The target was a YbjN domain-containing protein from Chlorobium. Its binding site spanned several β-strands and the adjoining loops.

Target sequence: MLREYFPDGSIETLEQNGDYRLSANLIIDDRVYWLSIESHEITEWLLVYLYPPFMVPAAKYAEASTLFNTINDRYSYPGRLTVSDDGGICYKQILDMEGIEPSMRMLRNMVDSARKLFENHAEAIRRVSSDYRRGAKIVCLC

Starting design, a 65-residue helical minibinder: MKEFDFTEIEEAQAFHHWRRLRMLMPGKEGLKKADEVFEEMLEQADNFEELRKIHKAYLKENFGQ

Backbone model:
């Protein structure tokens, strides 16, 4: 079960209009990431998204974009690492299931691949990121 | 100031709550609104559990989530 990954009973589920979402906290290198797994009935897509607890500051956006493209290009991860317009980082994997039910092993493998990317490239990603664990709280509260 | 006794895990969870609001409110004005809404949630909540409930209720009411 995926619960073996998740501290504090953090698993939450949502069902709406044929879409299912599971979200949970995932610990990677002593940092708390947010995991979202979505199953969309109409498209039959399975989505695994993993968000780190840090962001890319505006000054490093170009460097981060180049780094993430390099990681996506040179390594055979089944998903891809992205940076959004506001500096948000997300690992994304989307599968067209076409009538196939995902197994728990399949889901575990998808999550493990996302974890492995962040573990393997931790230093490089850190150099283009800000530690928003404290910074985001300061910015939001100030 | 109401946000000062979150554990490290709760701080990370609050950060992710903030990021989710921004993902649902794209664009320059949307990001600004998301930050304002989150600030109000922090002011209403006396602890993280209340923050989580306020955030969840807001997402359900405004985005059907």

In the starting model, the binder's first helix lay across target strand residues Val32, Tyr33, Trp34 and Tyr51 and the loop from Pro53 to Met55. All structures were predicted, and every binding outcome was computed from them rather than measured. Each variant was made from the best design so far, the incumbent, and compared with it.

## Variant 1: R20E

Note: R20E was expected to weaken the complex. Binder Arg20, in helix 1, had rested against target Trp34, close to the like charge of target Arg21. Glutamate should have relieved that repulsion, but the variant could not be placed reliably, so no contacts explained the result. The starting design stayed.

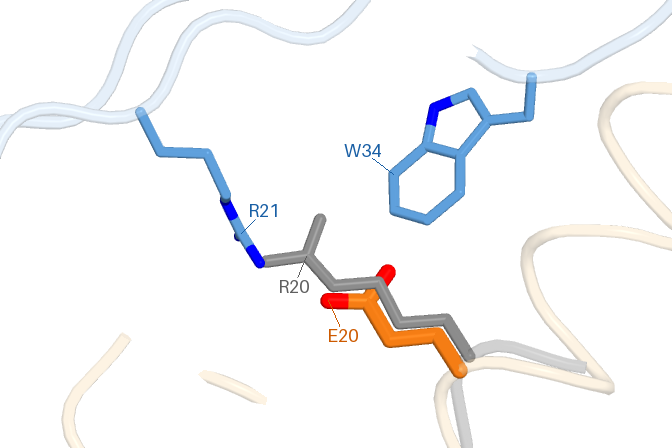
R20E, with the old side chain in gray, the new one in orange, and target Arg21 and Trp34 in blue. Here and below, any dashes link polar atoms that lie close in one sampled model; the text goes by what most predictions agree on, which may be fewer bonds.

## Variant 2: Q13N

With Q13N in place, the binder was predicted to bind far worse. Binder Gln13, in helix 1, had leaned on target Asn25. Asparagine is one methylene shorter and may have fallen short, though there was no dependable binding mode to inspect. The mutation was dropped.

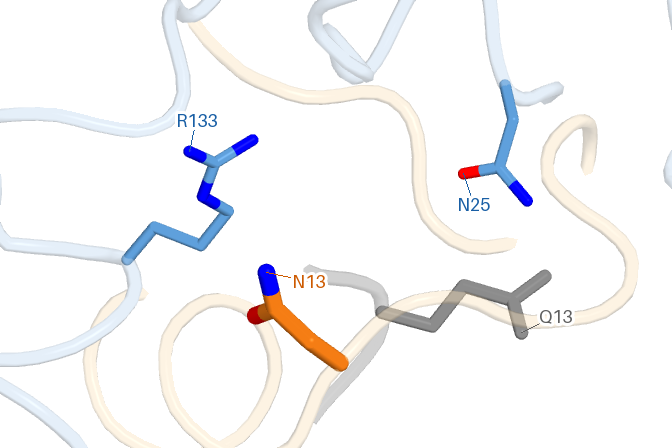
Q13N laid onto the earlier design's pose, with target Asn25 and Arg133.

## Variant 3: I9N

Looked at I9N. Predicted call: enhanced binding. Binder Ile9, in helix 1, had only grazed target Val32, whereas Asn9 settled against it. The binder shifted, its Gln13 gaining a hydrogen bond to target Asn25 and its His16 reaching target Pro52. The benefit may have come from this reseating more than from asparagine's own contact. This variant became the incumbent.

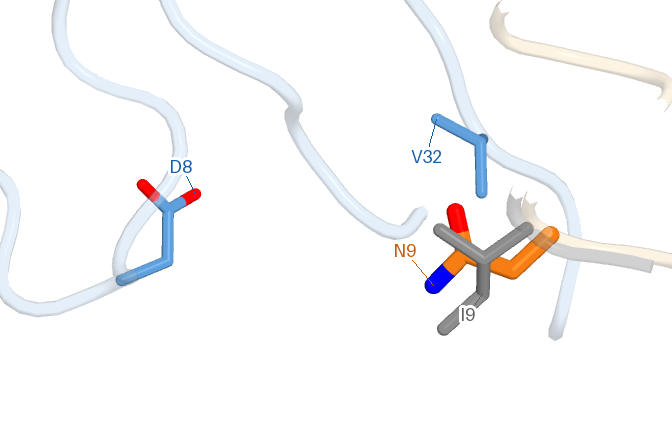
I9N, with target Asp8 and Val32.

## Variant 4: Q13N

After Q13N, now on the Asn9 background, the modelled binder held on far more loosely than the incumbent. Binder Gln13 had both touched and hydrogen-bonded to target Asn25, and shortening it again left the binder's placement uncertain. Gln13 was retained.

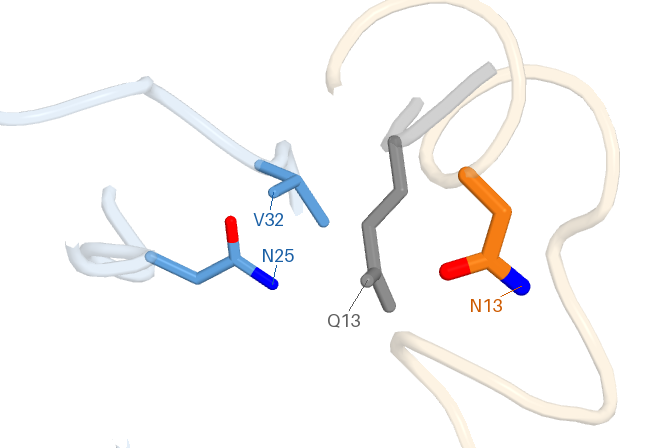
Q13N, with target Asn25 and Val32.

## Variant 5: M1W

M1W was expected to weaken the complex greatly. Met1, at the binder's N-terminus, had made no lasting contact with the target, yet with tryptophan there no trustworthy complex emerged. The contacts offered no explanation, and the mutation was discarded.

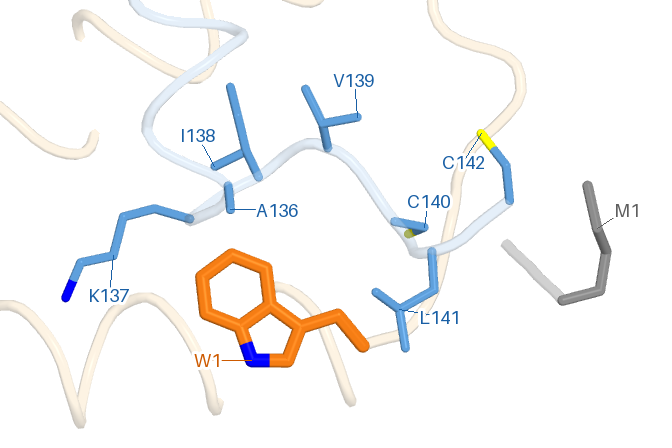
M1W laid onto the earlier design's pose, with target residues Ala136 through Cys142.

## Variant 6: W18A

With W18A in place, predicted binding was far worse. Binder Trp18, in helix 1, had covered target Met55. Alanine lost that contact, and neighbouring binder Arg19 came away from target Gly88. The broad indole probably supplied hydrophobic surface that a methyl group could not replace. Trp18 stayed.

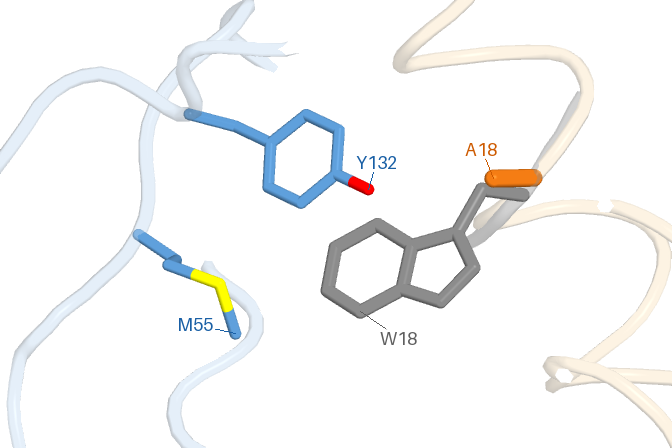
W18A, with target Met55 and Tyr132.

## Variant 7: R20E

Looked at R20E again, this time with Asn9 present. Predicted call: enhanced binding. Binder Glu20 kept the contact with target Trp34 and replaced the repulsion from target Arg21 with a salt bridge. Only I9N separated this from variant 1, suggesting that the shifted pose let the charge reversal pay off. The incumbent now carried I9N+R20E.

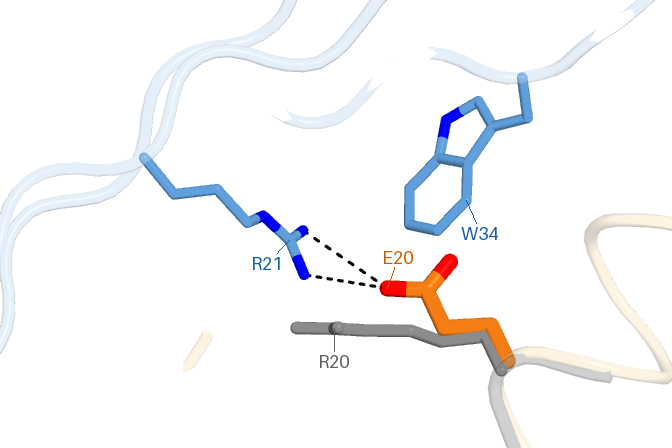
R20E, with target Arg21 and Trp34.

## Variant 8: Q13N+H16F+F38Y

After Q13N+H16F+F38Y, the binder was predicted to hold on more tightly than the incumbent. In helix 1, binder His16 had hydrogen-bonded to the backbone of target Val32 and Trp34. Phe16 gave up those bonds and nestled among target Val32, Tyr33, Trp34, Tyr51, Pro52 and Pro53, a largely nonpolar pocket suited to a phenyl ring. Binder Asn13 kept the hydrogen bond to target Asn25, and Tyr38, in helix 2, brushed target Ile138 where Phe38 had found no regular partner.

Elsewhere, binder Arg52 gained a salt bridge to target Glu12, and the backbone of binder Gly64 bonded to target Gln16. No single mutation could be credited, and Q13N, unfavorable alone, may merely have been tolerated here. All three were carried forward.

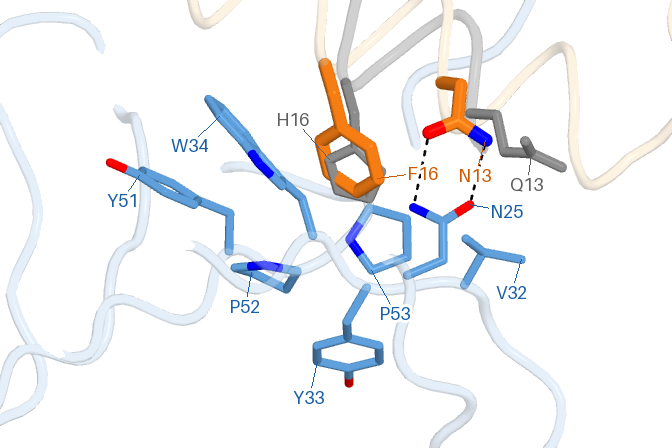
H16F and Q13N, with target Asn25, Val32, Tyr33, Trp34, Tyr51, Pro52 and Pro53.

## Variant 9: F16L

Note: F16L was expected to weaken the complex severely. Binder Phe16 had filled the pocket around target Trp34 and Tyr51, and the leucine variant found no reliable fit. Hydrophobicity alone seemed insufficient, perhaps because the pocket called for a flat ring. Phe16 was kept.

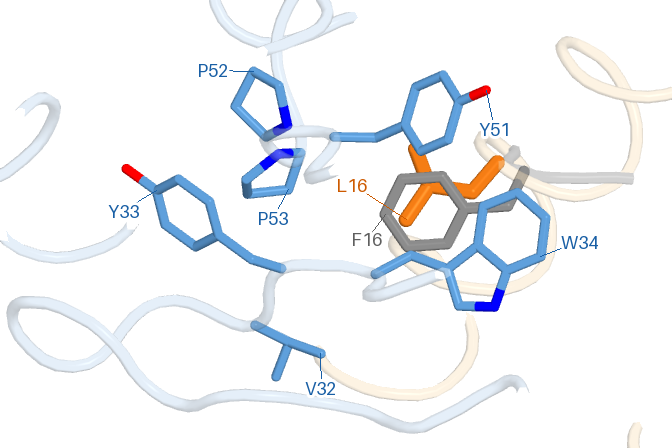
F16L, with target Val32, Tyr33, Trp34, Tyr51, Pro52 and Pro53.

## Variant 10: N13M

With N13M in place, computed binding was far worse. Binder Met13 still lay against target Asn25, but the hydrogen bond made by Asn13 was gone. The target's amide apparently preferred a polar partner to simple contact. Asn13 remained.

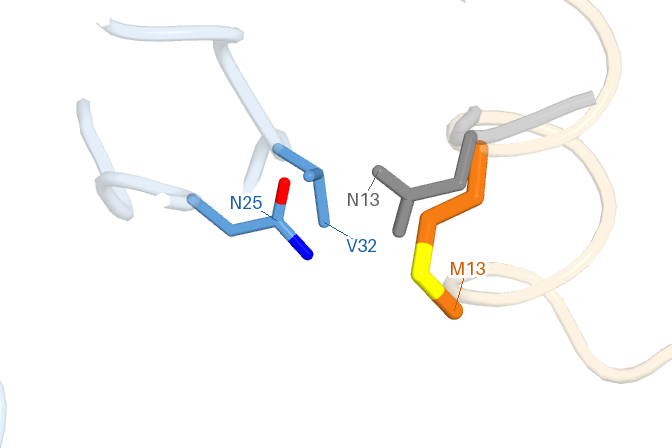
N13M, with target Asn25 and Val32.

## Variant 11: F4M+F6Y+Q65R

Looked at F4M+F6Y+Q65R. Predicted call: essentially no change in binding. In the binder's N-terminal loop, position 4 had no consistent contact before or after, while Tyr6 gained one with target Ala136. At the C-terminus, Arg65 traded glutamine's contact with target Leu14 for a place near the like-charged target Arg21, which lost its salt bridge to binder Glu20. Gains and losses may have cancelled. None of the mutations was kept.

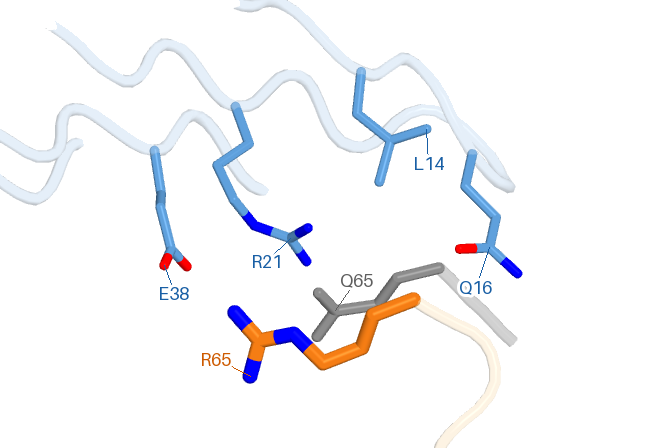
Q65R, with target Leu14, Gln16, Arg21 and Glu38.

## Variant 12: M23I

After M23I, the modelled binder held on more tightly than the incumbent. Binder Ile23, in helix 1, met target Trp34 and Tyr51 just as methionine had, and binder Gln65 gained a hydrogen bond to target Arg21. The stiffer, branched side chain may have fitted the aromatic surface at less cost in flexibility. M23I joined the incumbent.

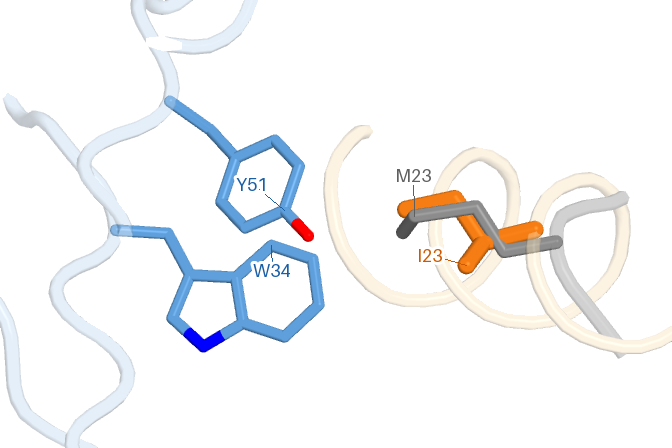
M23I, with target Trp34 and Tyr51.

## Variant 13: E20K

E20K was expected to weaken the complex sharply. In the incumbent, binder Glu20 rested on target Trp34, although its salt bridge was no longer evident. Lysine would have returned positive charge to the neighbourhood of target Arg21, a plausible liability, but the variant's position was too uncertain to confirm it. Glu20 stayed.

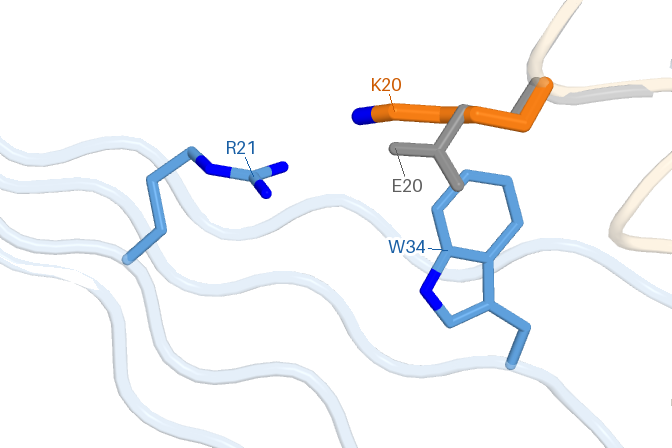
E20K laid onto the earlier design's pose, with target Arg21 and Trp34.

## Variant 14: E8R

With E8R in place, the binder was predicted to bind worse. Binder Glu8, in helix 1, had skimmed target Arg133, whereas Arg8 skimmed target Val32 in a shifted pose. Binder Trp18 moved from target Ile138 to Tyr132, binder Glu11 left target Gly135, and binder Tyr38 lost the hydrogen bond it had by then formed to the backbone of target Ala136. Repulsion from Arg133 may have unsettled this edge of the interface. The mutation was dropped.

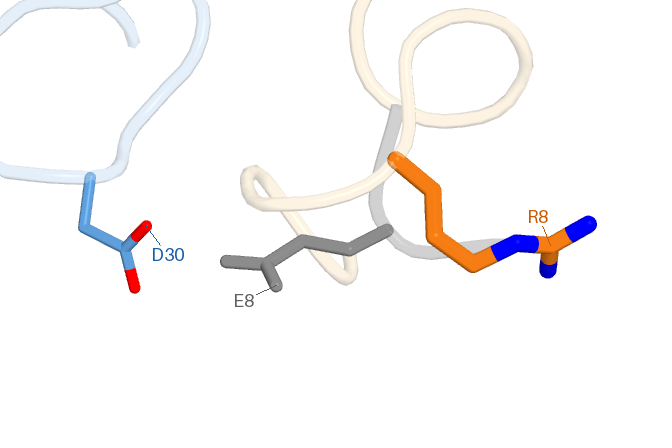
E8R, with target Asp30.

## Variant 15: F16Y

Looked at F16Y. Predicted call: greatly reduced binding. Binder Tyr16 hydrogen-bonded to the backbone of target Val32, Trp34, Tyr51 and Pro52, but lacked phenylalanine's packing against Val32 and Pro53. The pose moved, and binder Glu11 exchanged target Gly135 for a salt bridge with Arg134. Binder Phe6 and Phe15 lost target Ala136 and Phe54, respectively. Accommodating the hydroxyl probably cost more in fit than the new bonds returned. Phe16 remained.

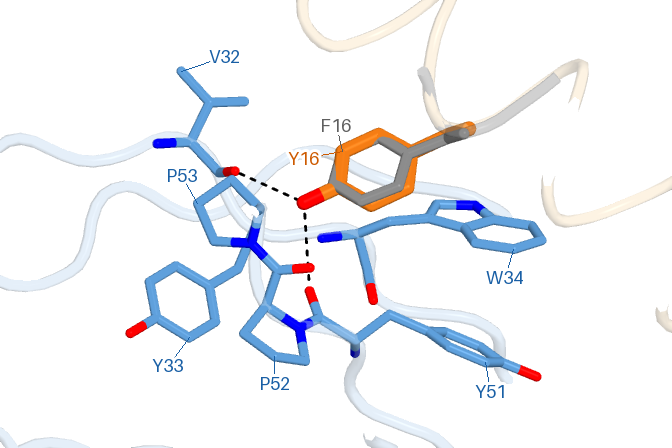
F16Y, with target Val32, Tyr33, Trp34, Tyr51, Pro52 and Pro53.

## Variant 16: E20A+I23V+Y38K

After E20A+I23V+Y38K, the predicted hold was far looser than the incumbent's. Binder Glu20 and Ile23 had both covered target Trp34, with Ile23 also reaching Tyr51, while binder Tyr38 had engaged target Ala136 and Ile138. No credible docking emerged. Trimming two side chains and replacing a ring may have removed too much packing, but their effects could not be separated. All three were discarded.

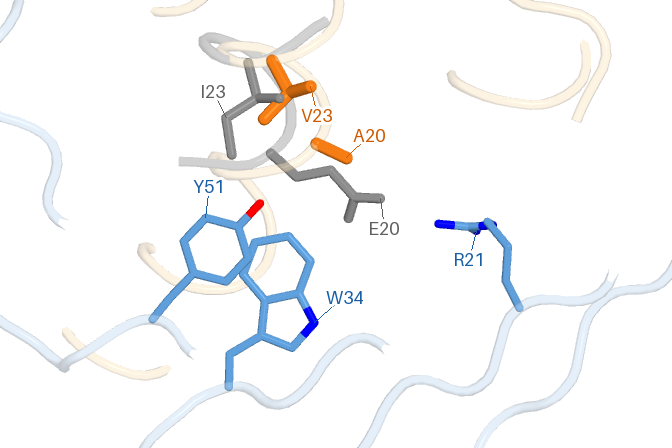
I23V and E20A laid onto the earlier design's pose, with target Arg21, Trp34 and Tyr51.

## Variant 17: E11L

Note: E11L was expected to weaken the complex greatly. Binder Glu11, in helix 1, had sat against target Gly135, and leucine went to target Ile138 instead. Target Ala136 lost its contacts with binder Phe6 and Leu42 and its backbone hydrogen bond with binder Tyr38. The new hydrophobic contact seemingly came at the expense of the wider hold on this loop. Glu11 was retained.

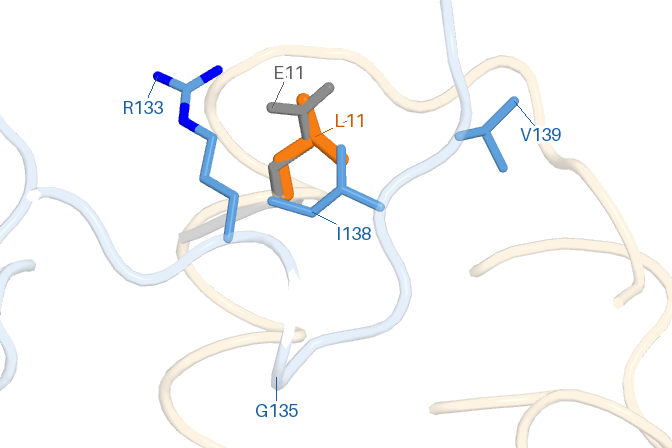
E11L, with target Arg133, Gly135, Ile138 and Val139.

## Variant 18: L42R

With L42R in place, computed binding was worse. Binder Leu42, in helix 2, had pressed against target Ala136, whereas arginine only brushed target Gly135 and Lys137. The backbone of binder Ala12 gained a hydrogen bond to target Tyr132, but binder Phe6 and Tyr38 lost target Ala136, and binder Arg52 lost its salt bridge to target Glu12. A long, charged side chain probably suited the small nonpolar alanine poorly. The incumbent stood.

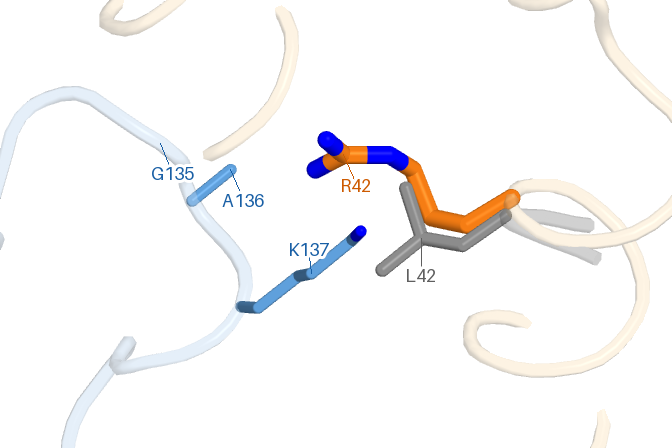
L42R, with target Gly135, Ala136 and Lys137.

## Final design

The best design was variant 12, carrying I9N+Q13N+H16F+R20E+M23I+F38Y. It was predicted to bind far better than the starting design, and its interface was modelled with confidence.

Final sequence: MKEFDFTENEEANAFFHWRELRILMPGKEGLKKADEVYEEMLEQADNFEELRKIHKAYLKENFGQ

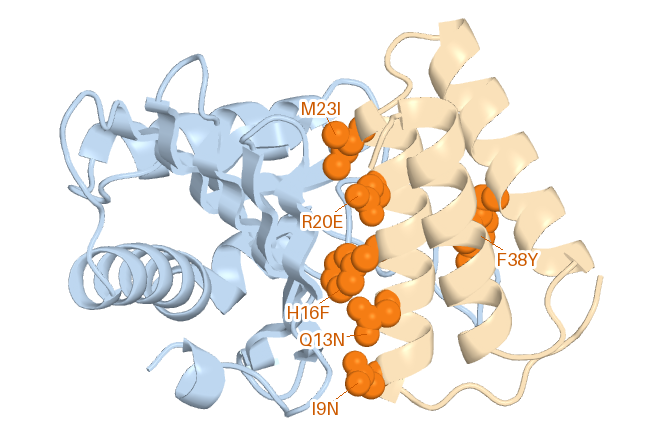
The final complex, with the target in pale blue, the binder in pale orange, and side chains that differ from the start as orange spheres.

## What the target wanted

The predictions favored a helix presenting phenylalanine at binder position 16 to the target pocket formed by Val32 to Trp34 and Tyr51 to Pro53. Around it, they favored bulky Trp18 against target Met55, branched Ile23 against target Trp34 and Tyr51, and an amide at position 13 able to hydrogen-bond to target Asn25. Binder Phe15, Arg19 and Arg22, the last paired with target Asp86, also lined the interface but were never varied.

Some preferences depended on context. Binder Asn9 improved predicted binding alongside a shift in pose, glutamate at position 20 helped only after that change, and asparagine at position 13 was accepted only together with Phe16 and Tyr38. At the edge of the site, the models favored keeping binder Glu11, Tyr38 and Leu42 against the target loop from Gly135 to Ile138.

On the binder, the predictions argued against leucine or tyrosine at position 16, alanine at 18, methionine at 13, leucine at 11 and, for unexplained reasons, tryptophan at 1. They also disfavored positive charge at positions 8, 20 and 42, which lay near target Arg133, Arg21 and Lys137, respectively.